A tryptophan on a helix, flanked by other aromatic side chains, marks this site on a bacterial YafQ family toxin from a type II toxin-antitoxin system. The binder is a nanobody, numbered sequentially rather than by an antibody scheme. Every structure and binding change here is computed, and none has been observed.

Target: MMKIRFKKSFWKYYAKLTSKQRKAVDRAIVIFRKDPFSPKLRNHSLRGKLSDERSIVAGYDLRIIFREEGGYCLVIMITVGTHDEVYK

Starting design: QVQLQESGGGLVQPGGSLRLSCAASGSTSLIPKFGWYRQAPGKQREQVATIILYVLATYADSVKGRFTISRDNAKNTVYLQMNSLKPEDTAVYYCNAATYGGGEIEPASWGQGTQVTVSS

Here is the predicted structure of the unmutated complex.
């Protein structure tokens, strides 16, 4: 079973989301736990700034940044925000 | 500070079911985590179930397959569905909540508890 942990930075930005945005993020995490490579999530690696970070879609213009270890045995949710916020 | 109110306890026969509720009020802070704990007379308080967001649930081994934790999307309310109850489940059941505010996860707030008695 995949273990999911959350950094303080995730909660910082999650708390700033609207109720609708939080529901979309929560739904994305449900999908992710069942299948992290679901086409709906568009899971892909990030390049440039941080070598081990990955991104999934979490609603309109929302992204979750995470990293994984051991083939998704452990997932650390790092932050969440709009496309512009997370790719700065 | 969040305020927690448990309800749904009572007396039930072995094999019966109860549904506990815990309503959170008094804060606009995010509530990332709820938990259910229990304390039988003369014993230490033990974790029964926890839920992060509304999808990441964990359970004590003694209740797996019998108890289900859930929370309401629109309400700051957590539930514990207790099936196939045993005399060993007799305890005061407490909920707690961890809130996020001011850049930190706050220390857990606790409810006052609700008695569950499973009597043969």
């Amino acid at each position: 079973m995949m273990k999911i942990r959350f950094k303080k930075s995730f909660w910082k930005y999650y708390a700033k989301l609207t109720s609708k945005q939080r529901k979309a993020v929560d739904r994305a995490i449900v999908i992710f736990r069942k299948d992290p490579f679901s086409p709906k999530l568009r899971n892909h690696s990030l390049r440039g700034k941080l070598s081990d970070e990955r991104s999934i879609v979490a609603g309109y213009d929302l992204r979750i940044i995470f990293r994984e270890e051991g083939g998704y045995c452990l997932v650390i949710m790092i932050t969440v925000g709009t496309h512009d916020e997370v790719y700065k | 500070q969040v305020q927690l109110q448990e309800s749904g306890g009572g007396l039930v026969q072995p094999g019966g079911s109860l549904r506990l509720s815990c309503a959170a009020s008094g804060s606009t802070s995010l509530i990332p985590k709820f938990g259910w704990y229990r304390q039988a007379p003369g014993k230490q308080r033990e974790q029964v179930a926890t839920i992060i967001l509304y999808v990441l649930a964990t359970y004590a081994d003694s209740v797996k397959g019998r108890f289900t934790i859930s929370r309401d999307n629109a309400k700051n309310t957590v539930y514990l569905q207790m099936n196939s109850l045993k005399p060993e489940d007799t305890a005061v059941y407490y909920c707690n909540a961890a809130t996020y505010g001011g850049g930190e996860i706050e220390p857990a707030s606790w409810g006052q508890g609700t008695q569950v008695t499973v009597s043969s």

Initially, the binder's P32, I52, L53, Y100 and I105 surround that tryptophan, target W11. Each trial modifies the working design, the best so far, beginning with this one.

## Trial 1

Q: The substitutions are L to M at position 53, V to A at 55, T to D at 58 and A to E at 108. L53 contacts target F6, W11 and Y14, V55 contacts target V30, and the others lack steady contacts. What happens to predicted affinity?

A: It rises, and this becomes the working design. M53 additionally reaches target F10, D26 and I29, while A55 only grazes V30. D58 forms a salt bridge with target R33, and E108 stays uninvolved. The backbones of binder Y54 and A57 gain hydrogen bonds to target D26 and R33, respectively. Flexible methionine and the charge pairing plausibly help, though neither is tested alone.

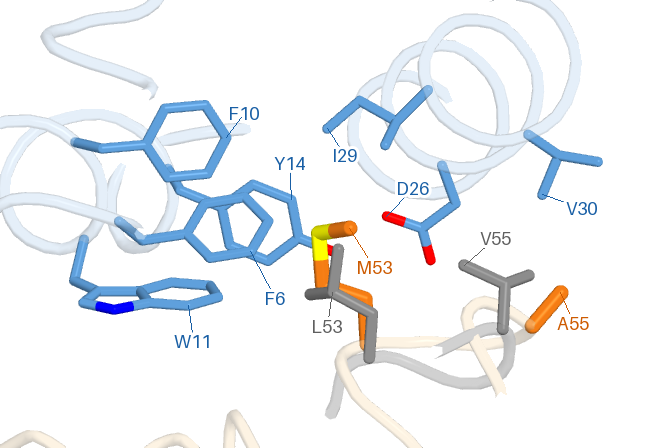
L to M at 53 and V to A at 55 (old side chains gray, new orange), with target F6, W11, Y14 and V30 in blue. Each close-up shows one of several predicted models, with close polar atoms joined by dashes; some don't hold up in repeat predictions, and the text doesn't count them.

## Trial 2

Q: Binder P32 rests on target W11, Y54 bonds to D26, and D58 pairs with R33. Suppose we make P to E at position 32, Y to F at 54 and D to G at 58. Is the predicted binder poorer?

A: Yes, much poorer, with no reliable placement. Putting charge against tryptophan and deleting the salt bridge are both suspects.

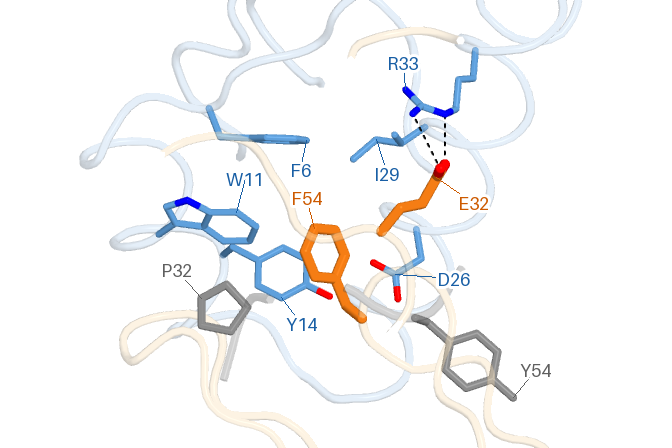
Y to F at 54 and P to E at 32, near target W11 and D26.

## Trial 3

Q: Suppose someone swaps L to I at position 30, I to T at 52, A to P at 55 and L to N at 56. The originals touch target Y14/A15, F6/W11, V30 (faintly) and F6/I29/R33, respectively. Is that a predicted upgrade?

A: No, more of a wash, so the working design stays. The binder sits differently: T52 meets target Y14, while N56 touches A15 and R22 and hydrogen-bonds to A15's backbone. I30 and P55 lack steady contacts. The new contacts may offset those lost.

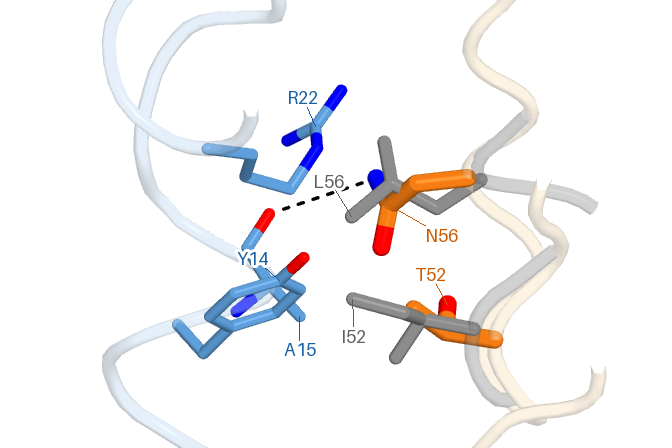
L to N at 56 and I to T at 52 near target Y14, A15 and R22, with the old binder overlaid on the new pose.

## Trial 4

Q: Binder L30 touches target Y14/A15, L56 touches F6/I29/R33, Y100 covers W11/K12/A15, and E104 forms a salt bridge with K8. Which way does predicted affinity move with L to I at position 30, L to F at 56, Y to R at 100 and E to S at 104?

A: Sharply downward, leaving the pose uncertain. Losing an acid and adding a base near target lysines may contribute.

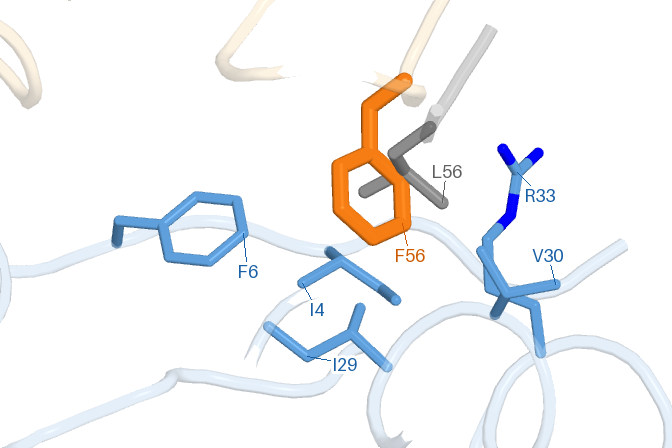
L to F at 56, near target F6, I29 and R33.

## Trial 5

Q: What do Y to V at position 54, A to T at 55, L to G at 56 and E to Q at 104 do to predicted affinity? The originals meet target D26, V30 (faintly), F6/I29/R33 and K8, respectively.

A: They reduce it greatly, and no dependable pose emerges. Glycine cannot supply leucine's packing, and glutamine lacks glutamate's charge, so either could matter.

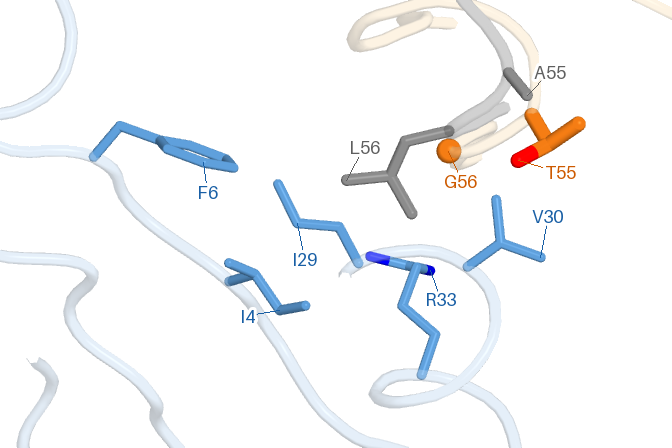
L to G at 56 and A to T at 55, near target F6, I29 and V30.

## Trial 6

Q: Binder M53 nestles among the target's aromatics, E104 pairs with K8, and I105 touches W11. With M to L at position 53, E to W at 104 and I to M at 105, is the predicted binder poorer?

A: Yes, far poorer, and its position is unresolved. Methionine's reach or glutamate's charge may be missed.

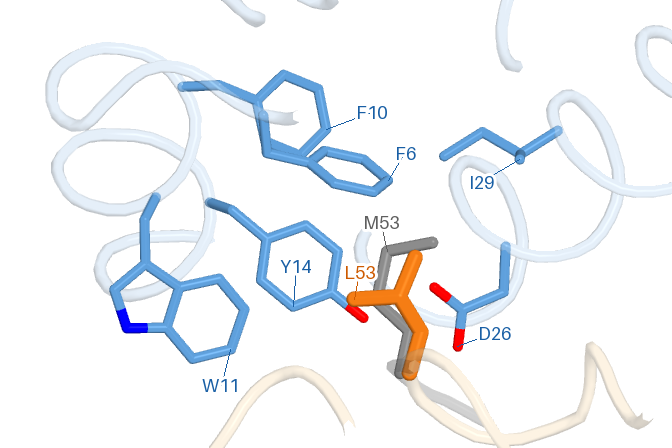
M to L at 53, among target F6, F10, W11 and Y14.

## Trial 7

Q: Suppose the only swap is E to G at position 104, whose glutamate pairs with target K8. Is that a predicted upgrade?

A: No, a large downgrade, without a trustworthy pose. Glycine removes the charge and may loosen CDR3. This position could therefore account for trials 4 to 6 as well.

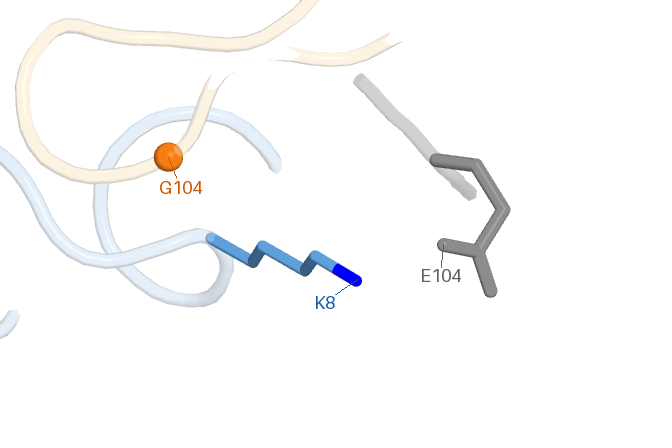
E to G at 104 near target K8, overlaid on the earlier pose.

## Trial 8

Q: In CDR2, Y54 bonds to target D26, A55 grazes V30, L56 contacts F6/I29/R33, and A57's backbone bonds to R33. Where does predicted affinity go with Y to F at position 54, A to G at 55, L to I at 56 and A to Q at 57?

A: Far downward, with no settled placement. Glycine's flexibility and isoleucine's branching near the backbone might distort the loop.

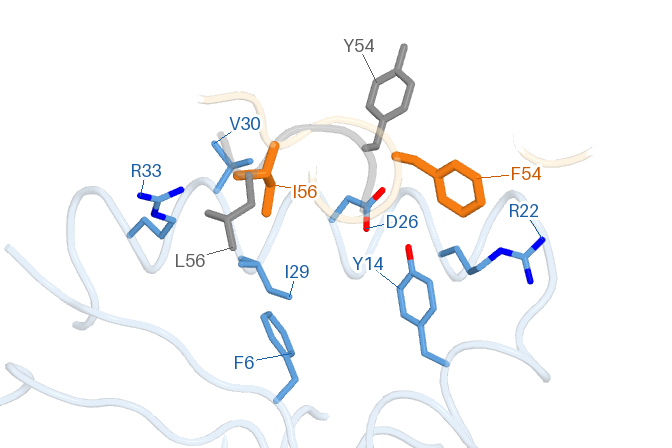
L to I at 56 and Y to F at 54, near target F6, D26 and I29.

## Trial 9

Q: What do Y to F at position 54, L to R at 56 and D to N at 58 do to predicted affinity? The originals meet target D26, F6/I29/R33 and R33, respectively.

A: They reduce it steeply, and the arrangement becomes doubtful. Target R33 loses its acidic partner and gains a positive neighbor, a plausible source of repulsion.

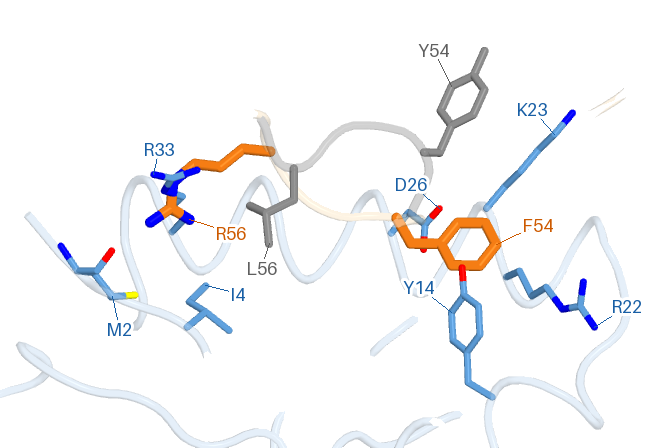
Y to F at 54 and L to R at 56 near target D26 and R33, overlaid on the earlier pose.

## Trial 10

Q: Suppose we make L to G at position 30, Y to S at 54, D to S at 58 and Y to F at 100. The originals contact target Y14/A15, D26, R33 and W11/K12/A15, respectively. Is the predicted binder poorer?

A: Yes, poorer, with an uncertain pose. Lost packing and the missing salt bridge could both contribute, so phenylalanine cannot be judged separately.

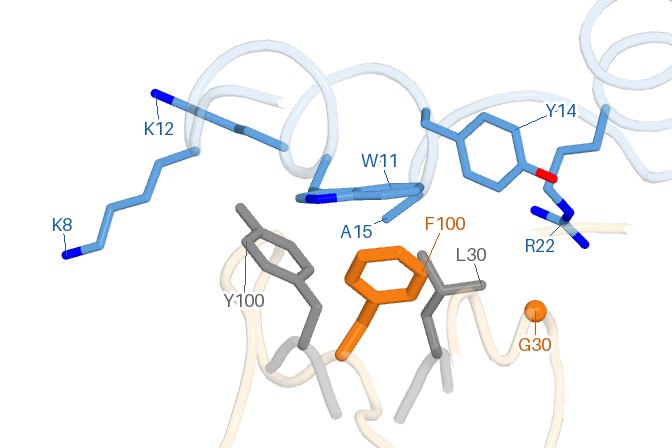
Y to F at 100 and L to G at 30, near target W11, Y14 and A15.

## Trial 11

Q: Binder P32 and Y100 touch target W11, Y54 meets D26, and E104 pairs with K8. Is swapping P to L at position 32, Y to N at 54, Y to P at 100 and E to D at 104 a predicted upgrade?

A: No, a major downgrade, with no convincing placement. The proline changes may reshape both loops, and aspartate has less reach than glutamate.

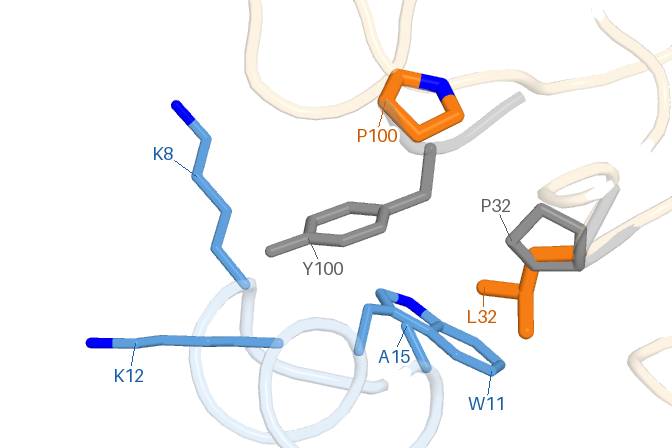
Y to P at 100 and P to L at 32 near target W11, overlaid on the earlier pose.

## Trial 12

Q: Which way does predicted affinity move with Y to L at position 54, L to V at 56, Y to F at 100 and E to I at 104? The originals meet target D26, F6/I29/R33, W11/K12/A15 and K8, respectively.

A: Strongly downward, and the pose is unclear. Given trial 7, losing E104 might be enough.

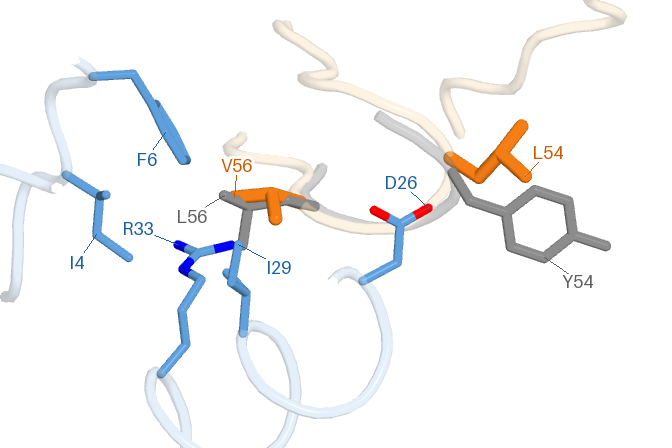
L to V at 56 and Y to L at 54, near target F6, D26 and I29.

## Trial 13

Q: Binder Y100 lies against target W11, K12 and A15. What does Y to R at position 100, alone, do to predicted affinity?

A: It reduces it, leaving no reliable pose. Arginine probably misses the ring's packing and brings unwelcome charge near target K8 and K12.

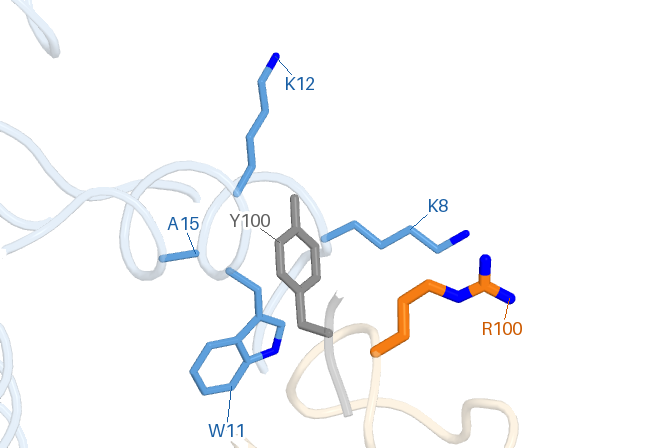
Y to R at 100 near target K8, W11 and K12, overlaid on the earlier pose.

## Trial 14

Q: Binder Y54 packs against and bonds to target D26, A98 has no steady partner, and I105 touches W11. With Y to N at position 54, A to L at 98 and I to T at 105, is the predicted binder poorer?

A: No, much better, and this becomes the working design. N54 keeps the backbone bond to target D26, and binder A55 now settles against D26 and I29, though A57 loses its bond to R33. T105 only brushes target K8 and W11, and L98 makes no steady contact. A smaller residue at 54 may let CDR2 reseat, but the credit cannot be separated, and N54 also appeared in trial 11.

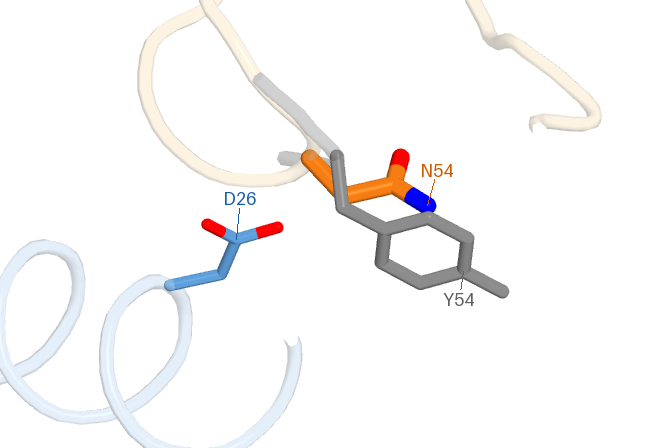
Y to N at 54, beside target D26.

## Trial 15

Q: Suppose someone swaps P to Y at position 107, which has no steady target contact. Is that a predicted upgrade?

A: No, a large downgrade. Y107 finds no partner either. Binder Y100 gains target K8, but L30 loses A15, N54 its bond to D26, and A55 its contact with I29. Proline may brace CDR3 and thereby position the binder.

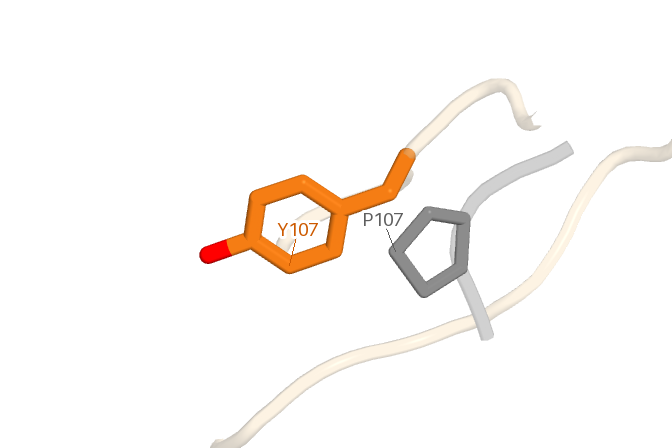
P to Y at 107, with no target residue close enough to draw.

## Trial 16

Q: Binder S29, in CDR1, has no steady target contact. Where does predicted affinity go with S to G at position 29?

A: Far downward. G29 also stays clear, and binder A55 loses target I29. These contacts do not explain so large a drop.

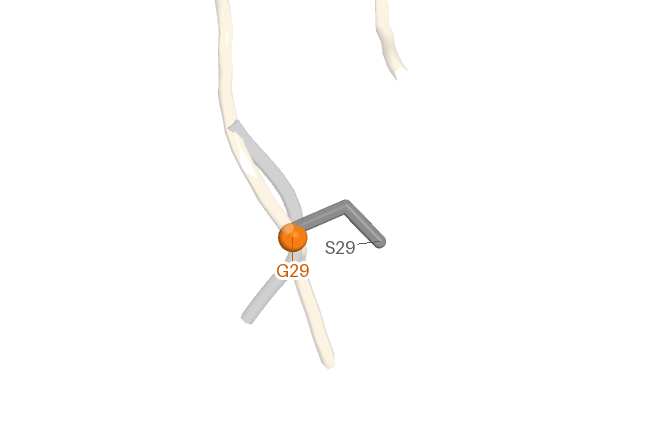
S to G at 29, with no target residue close enough to draw.

## Trial 17

Q: Binder L56 now touches target I4, F6, I29 and R33. What does L to Y at position 56 do to predicted affinity?

A: It reduces it severely, and placement becomes unreliable. The patch seems to suit leucine's shape, and tyrosine is probably too bulky.

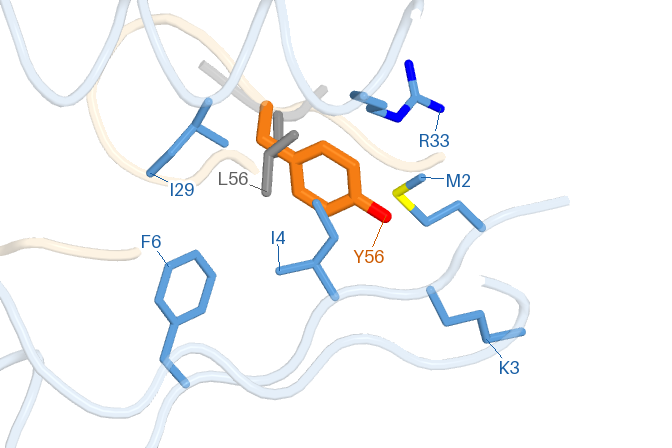
L to Y at 56, near target I4, F6, I29 and R33.

## Trial 18

Q: Binder E106 has no steady target contact. With E to L at position 106, is the predicted binder poorer?

A: No, better, and the substitution is kept. L106 packs against target W11, probably covering nonpolar ring surface that suits glutamate poorly.

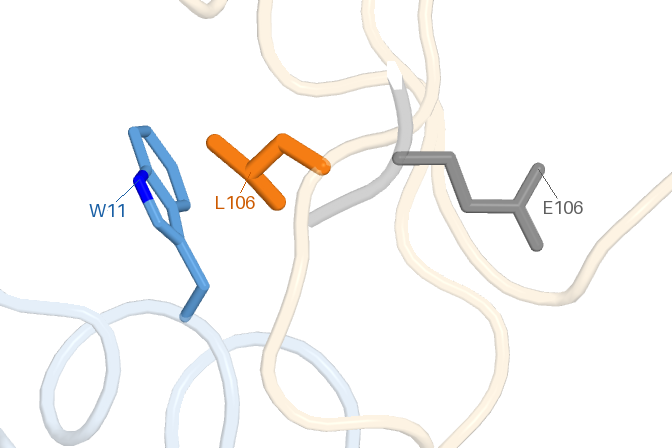
E to L at 106, beside target W11.

## What this target wants

The best design combines trials 1, 14 and 18. It is predicted to bind far better than the start, with a confidently modelled interface.

Final design: QVQLQESGGGLVQPGGSLRLSCAASGSTSLIPKFGWYRQAPGKQREQVATIIMNALADYADSVKGRFTISRDNAKNTVYLQMNSLKPEDTAVYYCNALTYGGGETLPESWGQGTQVTVSS

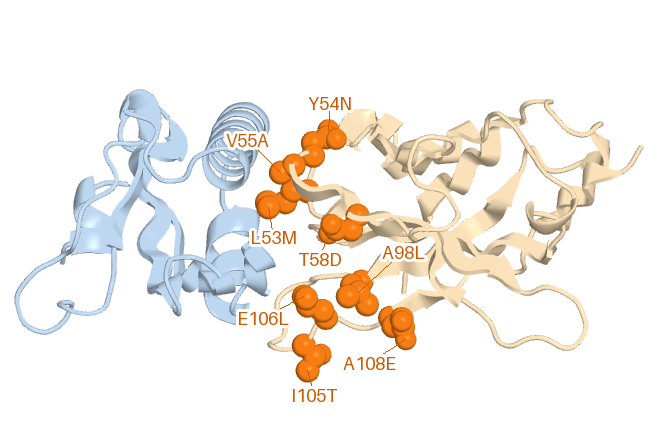
The final complex, target pale blue and binder pale orange, with side chains that differ from the start as orange spheres.

The predictions favor nonpolar cover around target W11, supplied by binder P32, I52, M53, Y100 and L106. Flexible M53 also reaches target F6, F10, Y14 and I29, while binder L30 covers Y14 and A15. In CDR2, they favor leucine at 56 against target I4, F6 and I29, with small A55 alongside and N54 bonding through the backbone to D26.

Acids suit the positive edges. Binder D58 pairs with target R33, and E104 stays at K8, although its final contact is a backbone hydrogen bond rather than a salt bridge.

Single substitutions argue against glycine at binder positions 29 and 104, arginine at 100, and tyrosine at 56 or 107. Even residues without steady target contacts, such as binder S29 and P107, appear worth preserving.